# Mutations in an antibody Fv directed at ribonuclease P protein

The target is the ribonuclease P protein component from Planctomycetota.

Target sequence: MKKNGHPKSARLCAGADFKAVLEHKLFARNGLMTLYAKPNADKKTRFGVSVSSKTASAVGRNRLKRLSREAFRLNRDAVRSNFDYLIIFSPLLSRSKSCDINKLSLKDVRGSFLELLERIYKRIEN

Starting Fv, with residues numbered sequentially along each chain: VH: EVQLVESGGGLVQPGGSLRLSCAASGFDFNEGRVHWVRQAPGKGLEWVASIFAFPPSTSYADSVKGRFTISADTSKNTAYLQMNSLRAEDTAVYYCARGVFMVTKSKSLSLFIDYWGQGTLVTVSS VL: DIQMTQSPSSLSASVGDRVTITCRASQSIGRDLAWYQQKPGKAPKLLIYSASNLASGVPSRFSGSRSGTDFTLTISSLQPEDFATYYCQQSYYGTSTFGQGTKVEIK

This is the structural model for those sequences.
């Protein structure tokens, strides 16, 4: 049985929450994904993932979402508790010659997540 | 156990080329960054280049930009440094090194080199 | 580019001495600084990361501190195995810079 690791829901709901994080415009991007972050008033951590139909099949999208949630959970020591986080996978991945999206590993997603998280934190500290 | 083994060093004339290799075991290149750091005889350490293997992201020191190319082959778990237009001041021991993300309890996140290979000597001499 | 000015370039000390080595960054790098130890003929070894955090397996006599852009490595009681060259490194802005090194020699 899997625990969220927070007293309240740790999942970022779609719709208005995603829009608020995107409109805050604090983000970092690489060839795999864009990571967005927004401070929240509730002093809790929430995490969401978006994968468009242009990026992958329904099965592939669900797999990418699962890998992203696992990367987030396993690296909670690196994640600050007063932010909403949103990963959006690049729609260009479906056309990439250097990336087989169906063979992405947890290590690939974790590495990208940590790289982008570091860049966001440096922007906050500046 | 992490191991990094450099090879491909040797004697080369100014204007020549060499390709260095760094074979990794005990970790996958998609878990962090690979760095090349050099040390001229009797001198200090000089960072040369780094690569995040997936998605590919490279950085170079100004002293080598345009002449050196870092790359990685994840199927062989090997990184490479292609050195062109070599000069006498490129003479050094070249280390391959692994960079990993490290977290403090205050949730600072930064990439630091935690393991170094033993180095391979490159001599550029007329 | 960020310059890392490390001092002194060398020092002589006896076993048991307190040794202090400094690095100054030419601009703010936050806490994004590491210290390495290198013995002759060997690859460097990580001592301190993020200014003040001890790497795994490093003795507690090593410590790091920061004041603004000034960073200090301290060895509280020098041991025979501590005679080596020490380097600071920053990687805050996507590239990396090492200090020029400090050689710690037996008096």
């Amino acid at each position: 049985m899997k625990k969220n690791g927070h007293p309240k829901s740790a999942r970022l709901c779609a719709g208005a929450d995603f829009k608020a994080v995107l409109e805050h415009k604090l983000f970092a991007r690489n060839g795999l994904m864009t990571l967005y972050a927004k401070p929240n008033a509730d002093k809790k951590t929430r995490f969401g993932v978006s994968v468009s139909s242009k990026t992958a099949s329904a099965v592939g999208r669900n797999r990418l979402k699962r890998l992203s949630r696992e990367a987030f959970r396993l690296n909670r020591d690196a994640v600050r508790s007063n932010f909403d986080y949103l990963i959006i996978f690049s729609p260009l991945l479906s056309r990439s010659k250097s990336c087989d999206i169906n063979k992405l590993s947890l290590k690939d997603v974790r590495g990208s997540f940590l790289e982008l998280l570091e860049r966001i934190y440096k922007r906050i500290e500046n | 156990e992490v191991q990094l083994v450099e090879s491909g060093g040797g004697l080369v004339q100014p204007g020549g080329s060499l390709r260095l290799s760094c074979a990794a075991s005990g970790f996958d290149f998609n878990e962090g960054r690979v760095h090349w750091v050099r040390q001229a005889p009797g001198k200090g350490l000089e960072w040369v280049a780094s690569i995040f293997a997936f998605p590919p992201s490279t950085s170079y020191a100004d002293s080598v930009k345009g002449r050196f190319t870092i790359s990685a082959d994840t199927s062989k778990n090997t990184a490479y440094l292609q050195m062109n237009s070599l000069r006498a001041e490129d003479t050094a021991v070249y280390y391959c090194a692994r960079g990993v993300f490290m977290v403090t309890k205050s949730k600072s996140l930064s990439l630091f080199i935690d393991y170094w290979g033993q180095g391979t000597l490159v001599t550029v001499s007329s | 580019d960020i310059q890392m000015t490390q001092s002194p370039s060398s020092l002589s000390a006896s076993v048991g001495d307190r040794v202090t080595i400094t690095c100054r960054a030419s601009q703010s790098i936050g806490r994004d600084l590491a210290w390495y130890q290198q013995k002759p003929g060997k690859a460097p070894k990580l001592l301190i990361y993020s200014a003040s955090n001890l790497a795994s397996g490093v003795p507690s006599r090593f410590s790091g501190s920061r004041s603004g852009t000034d960073f200090t490595l301290t060895i509280s009681s020098l041991q025979p195995e501590d005679f080596a060259t020490y380097y600071c490194q920053q990687s805050y802005y996507g590239t990396s810079t090492f200090g020029q090194g400090t050689k710690v020699e037996i008096k």

All structures and effects described here are computed, by predicting each complex and assessing its interface, and none is measured.

## 1. Heavy Phe54→Gly

Heavy Phe54→Gly, in CDR-H2, is predicted to impair binding severely relative to the starting design, which serves as the first reference. The phenyl ring rests against target Cys99 and Leu104, both loop residues, and Asp108 in a helix. With glycine, the Fv can no longer be placed on the target with confidence. Loss of the ring's nonpolar surface is a likely cause, and a more flexible CDR may contribute. Phe54 is retained.

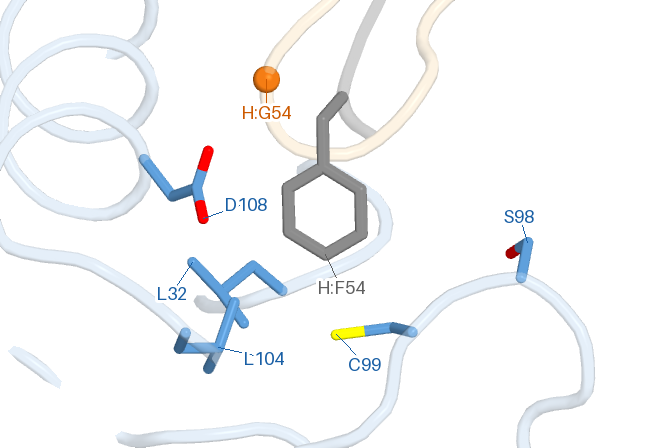
Heavy Phe54→Gly near target Cys99, Leu104 and Asp108, with the old side chain in gray, the new residue in orange and target residues in blue. Here and below, any dashes link polar atoms that lie close in one sampled model; the discussion ignores those that don't recur across predictions.

## 2. Heavy Ser108→Arg

Predicted affinity increases with heavy Ser108→Arg in CDR-H3. Serine has no stable contact with the target, whereas the long, positively charged arginine reaches the helical target residue Glu125 and forms a salt bridge. Elsewhere, heavy Glu31 loses its salt bridge to target Lys107, and heavy Lys107 loses its hydrogen bond to the backbone of target Asp77. The new charge pair appears to outweigh these losses, and the mutant becomes the reference.

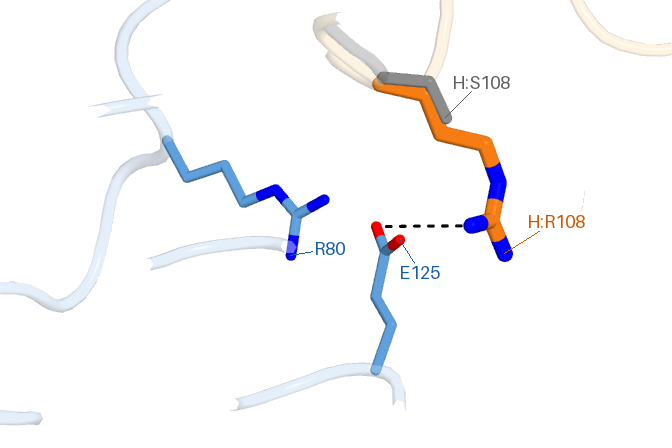
Heavy Ser108→Arg with target Arg80 and Glu125.

## 3. Heavy Lys107→Val

Heavy Lys107→Val is predicted to diminish binding sharply. This CDR-H3 lysine sits where a target helix gives way to a loop. It hydrogen-bonds to the backbone of target Arg76 and Val79, lies against Asp77 and Arg80, and bonds to Arg80 through its own backbone. The valine mutant yields no reliable binding geometry, probably because a short hydrocarbon side chain has neither the reach nor the amino group needed to engage backbone carbonyls. The reference is unchanged.

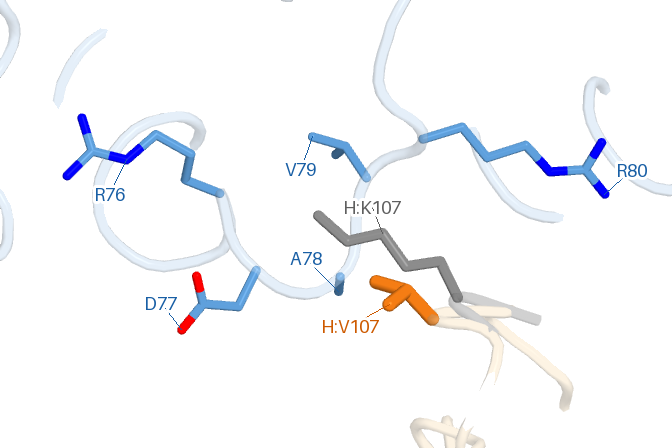
Heavy Lys107→Val beside the target segment from Arg76 to Arg80.

## 4. Heavy Glu31→Ile

In CDR-H1, heavy Glu31→Ile is predicted to improve binding. In the reference, the glutamate touches target Lys107 but no longer forms a salt bridge with it. Isoleucine instead settles against target Arg110 and Gly111, and heavy Lys107 regains its hydrogen bond to the target Asp77 backbone. Glycine leaves the helix surface exposed, which plausibly suits a nonpolar side chain better than an unpaired carboxylate. The new reference carries heavy Ile31 and Arg108.

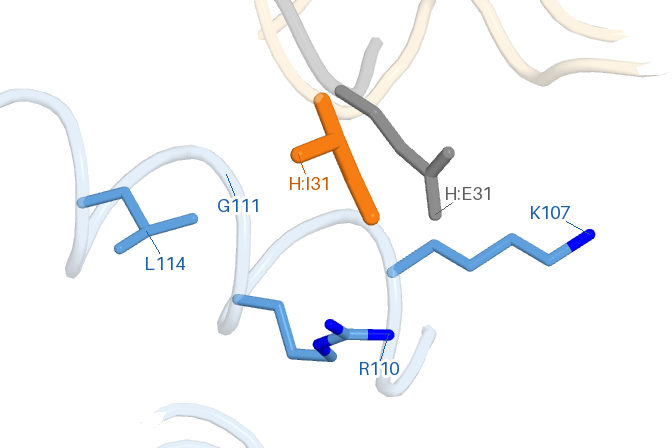
Heavy Glu31→Ile with target Lys107, Arg110, Gly111 and Leu114.

## 5. Light Tyr92→Phe

Light Tyr92→Phe, in CDR-L3, leaves predicted affinity essentially unchanged. Removing the hydroxyl eliminates a hydrogen bond to target Asn126, and the remaining ring only grazes target Lys122. That bond seems to contribute little, as is common when water can satisfy the same groups. The mutation is not adopted at this step.

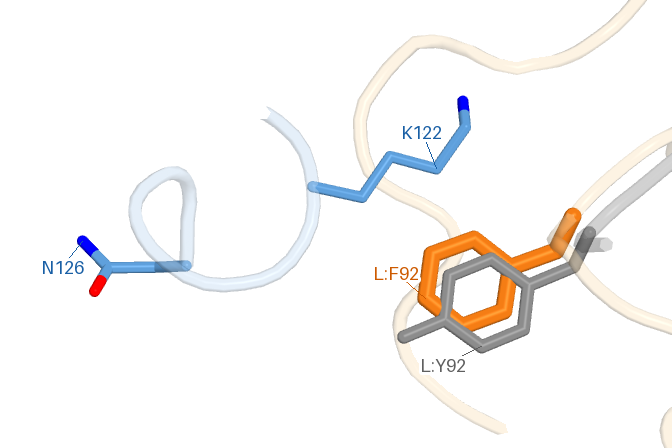
Light Tyr92→Phe with target Lys122 and Asn126.

## 6. Heavy Leu111→Asn

Predicted affinity decreases with heavy Leu111→Asn in CDR-H3. Both residues hydrogen-bond to target Glu118 through their backbone, and the mutant even gains a salt bridge between heavy Arg33 and that glutamate. The contacts therefore do not explain the decline. One possibility is that leucine supports the shape of the CDR in a way that polar asparagine cannot. The reference keeps Leu111.

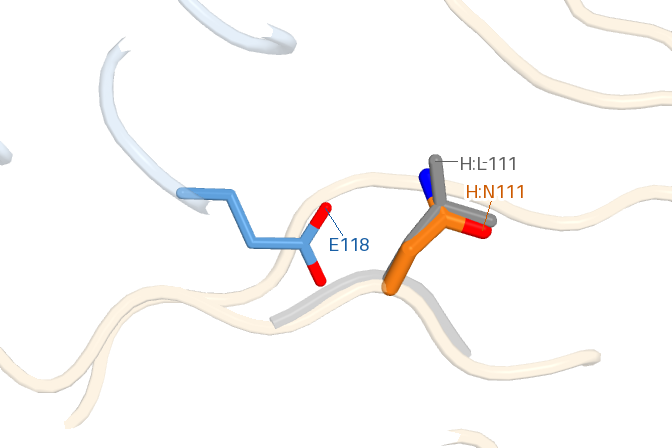
Heavy Leu111→Asn beside target Glu118.

## 7. Heavy Asp28→Gly + heavy Phe52→Trp + heavy Phe54→Trp + light Tyr93→Phe

Together, these four mutations are predicted to impair binding greatly. In the reference, heavy Asp28 in CDR-H1 forms a salt bridge with target Lys107, and light Tyr93 in CDR-L3 leans on target Arg119. In CDR-H2, Phe52 covers target Gly111, Ser112 and Glu115, while Phe54 meets target Cys99, Leu104 and Asp108.

The mutant complex is too uncertain for new contacts to be assigned. The bulky tryptophans may crowd the surface, and glycine removes a charge pair, but no single mutation can be blamed. The set is discarded.

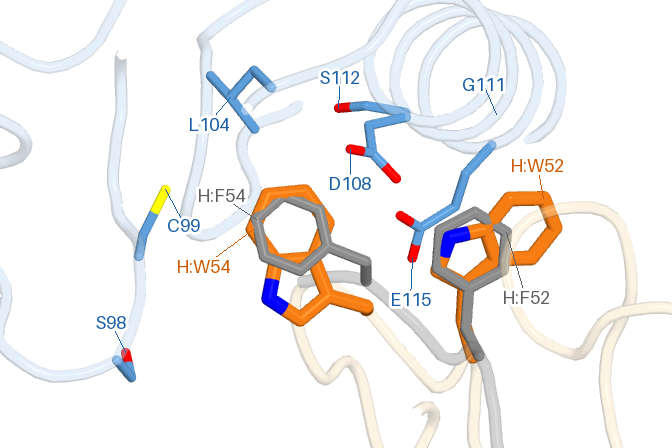
Heavy Phe52→Trp + heavy Phe54→Trp with target Cys99, Leu104, Asp108, Gly111, Ser112 and Glu115.

## 8. Heavy Phe54→Tyr

Heavy Phe54→Tyr is predicted to diminish binding. Tyrosine meets target Cys99, Leu104 and Asp108 just as phenylalanine does, so the contacts alone give no reason. Its hydroxyl may be costly to accommodate at a partly nonpolar site. Taken with the glycine mutant, this suggests that the site prefers a ring without a polar addition. Phe54 stays.

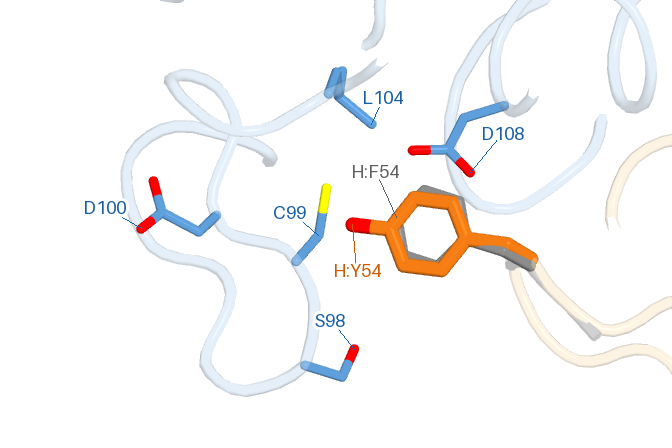
Heavy Phe54→Tyr among target Ser98, Cys99, Asp100, Leu104 and Asp108.

## 9. Heavy Pro56→Val

Heavy Pro56→Val has no appreciable effect on predicted binding. Neither residue makes a lasting target contact from this CDR-H2 position, which probably accounts for the tolerance. Light Tyr92 picks up a contact with target Lys122, without evident benefit. The reference keeps the proline.

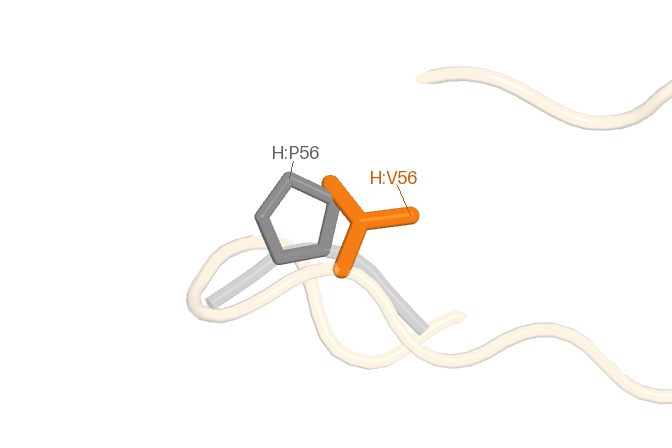
Heavy Pro56→Val, with no target residue near enough to be drawn.

## 10. Light Tyr93→Phe

With light Tyr93→Phe alone, predicted affinity holds steady. Either ring lies against target Arg119, so the hydroxyl appears dispensable. Heavy Leu109 loses contact with target Tyr121 at no apparent net cost. This result suggests that the decline in mutant 7 involves its heavy-chain mutations. The mutation is not carried forward.

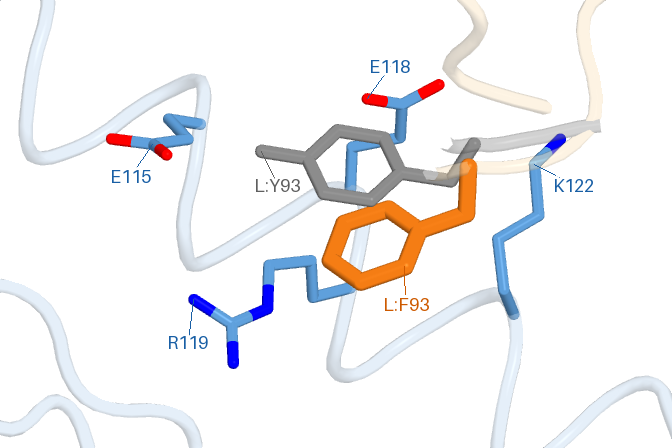
Light Tyr93→Phe with target Glu115, Glu118, Arg119 and Lys122.

## 11. Light Asp32→Ser

Light Asp32→Ser, in CDR-L1, is predicted neither to improve nor to impair binding. The aspartate forms a salt bridge with target Lys122, which serine merely brushes. Meanwhile, the backbone of light Ser91 gains a hydrogen bond to that lysine, and heavy Leu109 reaches target Leu114. These gains may offset the lost charge pair. Asp32 remains in the reference.

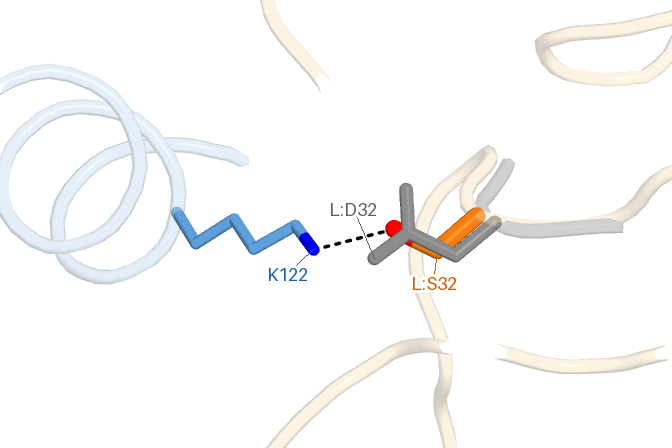
Light Asp32→Ser beside target Lys122.

## 12. Heavy Leu109→Phe

Predicted affinity decreases steeply with heavy Leu109→Phe. This CDR-H3 leucine nestles among the helical target residues Ala78, Leu117, Glu118 and Tyr121, and phenylalanine keeps the same neighbors.

The differences lie elsewhere. Heavy Ile31 parts from target Gly111, light Tyr93 parts from target Arg119, and the backbone of heavy Lys107 loses its hydrogen bond to target Arg80. A new backbone hydrogen bond from light Ser91 to target Lys122 and a contact between light Tyr92 and target Asn126 do not compensate. The larger, rigid ring may fit only by shifting the rest of the Fv. Leu109 is retained.

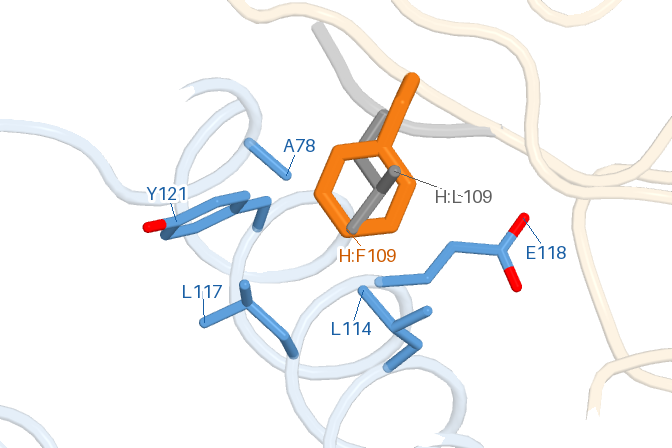
Heavy Leu109→Phe among target Ala78, Leu114, Leu117, Glu118 and Tyr121.

## 13. Heavy Ile31→Val + heavy Pro55→Leu + heavy Val103→Ile + heavy Leu109→Ile

This combination is predicted to diminish binding drastically. Every replaced residue touches the target in the reference. Heavy Ile31 meets target Arg110 and Gly111, and heavy Pro55 in CDR-H2 lies along target Asn30, Gly31 and Leu32. In CDR-H3, Val103 contacts target Ala78, and Leu109 occupies the site between target Ala78, Leu117, Glu118 and Tyr121.

No dependable arrangement of the mutant complex emerges. All four replacements are nonpolar, so shape seems to matter as well as hydrophobicity, although their effects cannot be separated. None is kept.

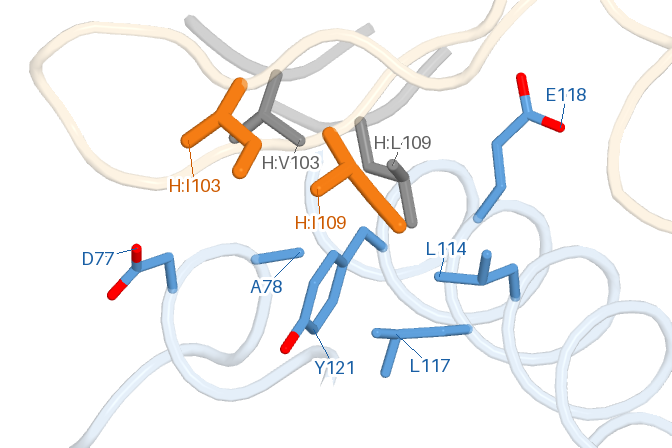
Heavy Val103→Ile + heavy Leu109→Ile with target Asp77, Ala78, Leu114, Leu117, Glu118 and Tyr121.

## 14. Heavy Asn30→Ser + heavy Ile31→Glu + heavy Arg108→Ser + heavy Leu109→Val

Predicted affinity decreases greatly with these mutations, two of which restore starting residues. In CDR-H1, Ser30 lacks the asparagine's hydrogen bond to target Asp108 and only skims the helix. Heavy Glu31 trades the contacts with target Arg110 and Gly111 for a salt bridge to target Lys107. Heavy Ser108 gives up the salt bridge to target Glu125, and the shorter heavy Val109 no longer reaches target Ala78.

Heavy Lys107 also loses its hydrogen bonds to the backbone of target Arg76 and Asp77, and light Asp32 comes close to the like-charged target Glu118. Undoing two earlier gains probably explains part of the decline, while the share of the other mutations is unresolved. The reference stands.

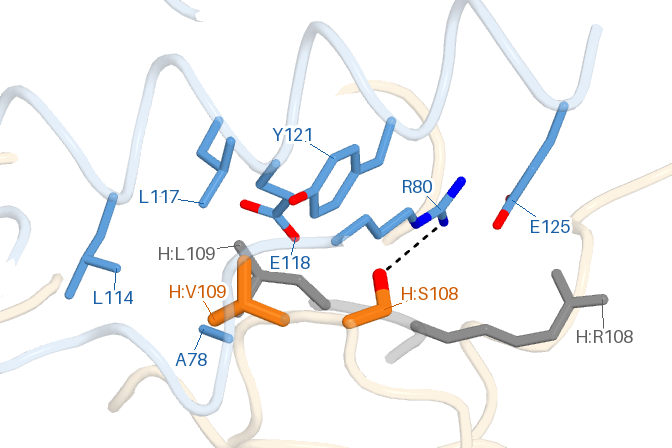
Heavy Arg108→Ser + heavy Leu109→Val with target Ala78, Arg80, Leu117, Glu118, Tyr121 and Glu125.

## 15. Heavy Val34→Ile + heavy Phe112→Thr + light Tyr92→Phe + light Thr95→Ala

These four mutations are jointly predicted to boost binding. Heavy positions 34 (CDR-H1) and 112 (CDR-H3) and light position 95 (CDR-L3) have no persistent target contact before or after. Light Phe92 gives up the tyrosine's hydrogen bond to target Asn126, but now rests against target Lys122 and Asn126. Its backbone and that of light Ser91 both hydrogen-bond to this lysine.

In exchange, light Asp32 approaches the negative charge of target Glu118. Heavy Asn30 loses contact with target Lys107, heavy Leu109 with target Ala78, and heavy Lys107 no longer bonds to the target Asp77 backbone.

Because light Tyr92→Phe is neutral alone, the other mutations may help indirectly by changing how the CDRs sit, but none can be credited individually. The mutant becomes the reference.

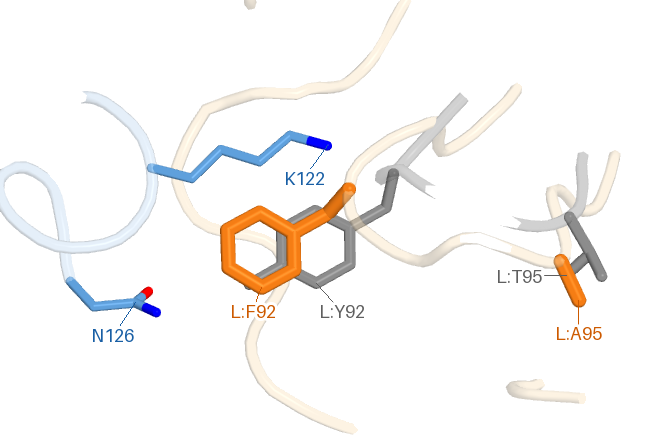
Light Tyr92→Phe + light Thr95→Ala with target Lys122 and Asn126.

## 16. Heavy Ser110→Leu

Predicted affinity is about the same after heavy Ser110→Leu in CDR-H3. Serine has no consistent target contact, and leucine makes only a glancing one with target Glu118. Heavy Leu109 regains its contact with target Ala78. The added nonpolar surface seems to go largely unused, and the mutation is not adopted.

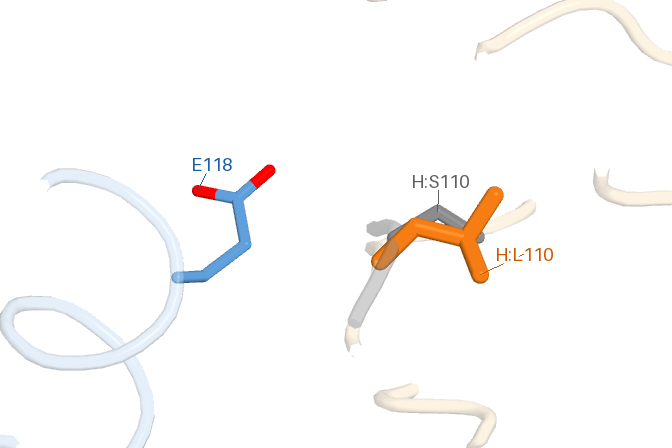
Heavy Ser110→Leu beside target Glu118.

## Final design

The best design is mutant 15, whose predicted affinity is far higher than that of the starting Fv. It carries Glu31→Ile + Val34→Ile + Ser108→Arg + Phe112→Thr in the heavy chain and Tyr92→Phe + Thr95→Ala in the light chain, and its interface is modelled with confidence.

Final sequence: VH: EVQLVESGGGLVQPGGSLRLSCAASGFDFNIGRIHWVRQAPGKGLEWVASIFAFPPSTSYADSVKGRFTISADTSKNTAYLQMNSLRAEDTAVYYCARGVFMVTKSKRLSLTIDYWGQGTLVTVSS VL: DIQMTQSPSSLSASVGDRVTITCRASQSIGRDLAWYQQKPGKAPKLLIYSASNLASGVPSRFSGSRSGTDFTLTISSLQPEDFATYYCQQSFYGASTFGQGTKVEIK

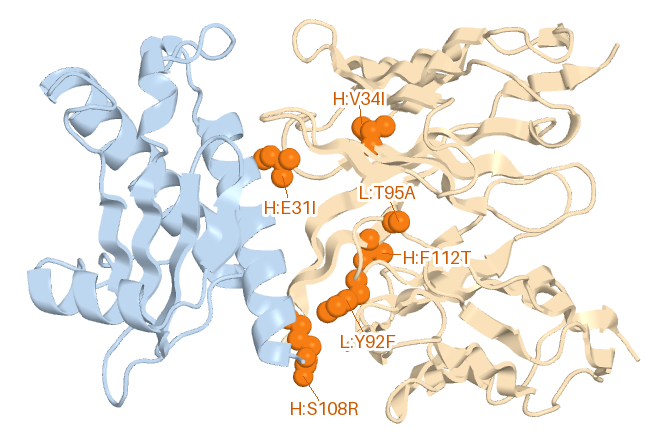
The whole final complex, with the target in pale blue, the Fv in pale orange and side chains that differ from the start as orange spheres.

## What the predictions favor against this target

The predictions favor closely fitted nonpolar side chains along the target's helical stretch from Lys107 to Glu125 and the surfaces beside it. The clearest preferences are phenylalanine at heavy 54, leucine at heavy 109 and isoleucine over glutamate at heavy 31. Heavy Phe52, Pro55, Phe101 and Val103 extend this surface, although none is varied alone.

Long, positively charged side chains are favored at heavy 107, where lysine engages the backbone of target Arg76 and Val79, and at heavy 108, where arginine pairs with target Glu125. The final model also joins heavy Asn30 to target Asp108 and heavy Arg33 to target Glu115. Light Asp32, Ser91 and Phe92 gather around target Lys122, but the single light-chain mutations tried make little difference, as do those at heavy 56 and 110.

The changes to avoid are removing the ring or adding a hydroxyl at heavy 54, valine at heavy 107, phenylalanine at heavy 109 and asparagine at heavy 111. The predictions also disfavor each tested combination that replaces several of the heavy chain's contact residues at once, even when the replacements are chemically similar.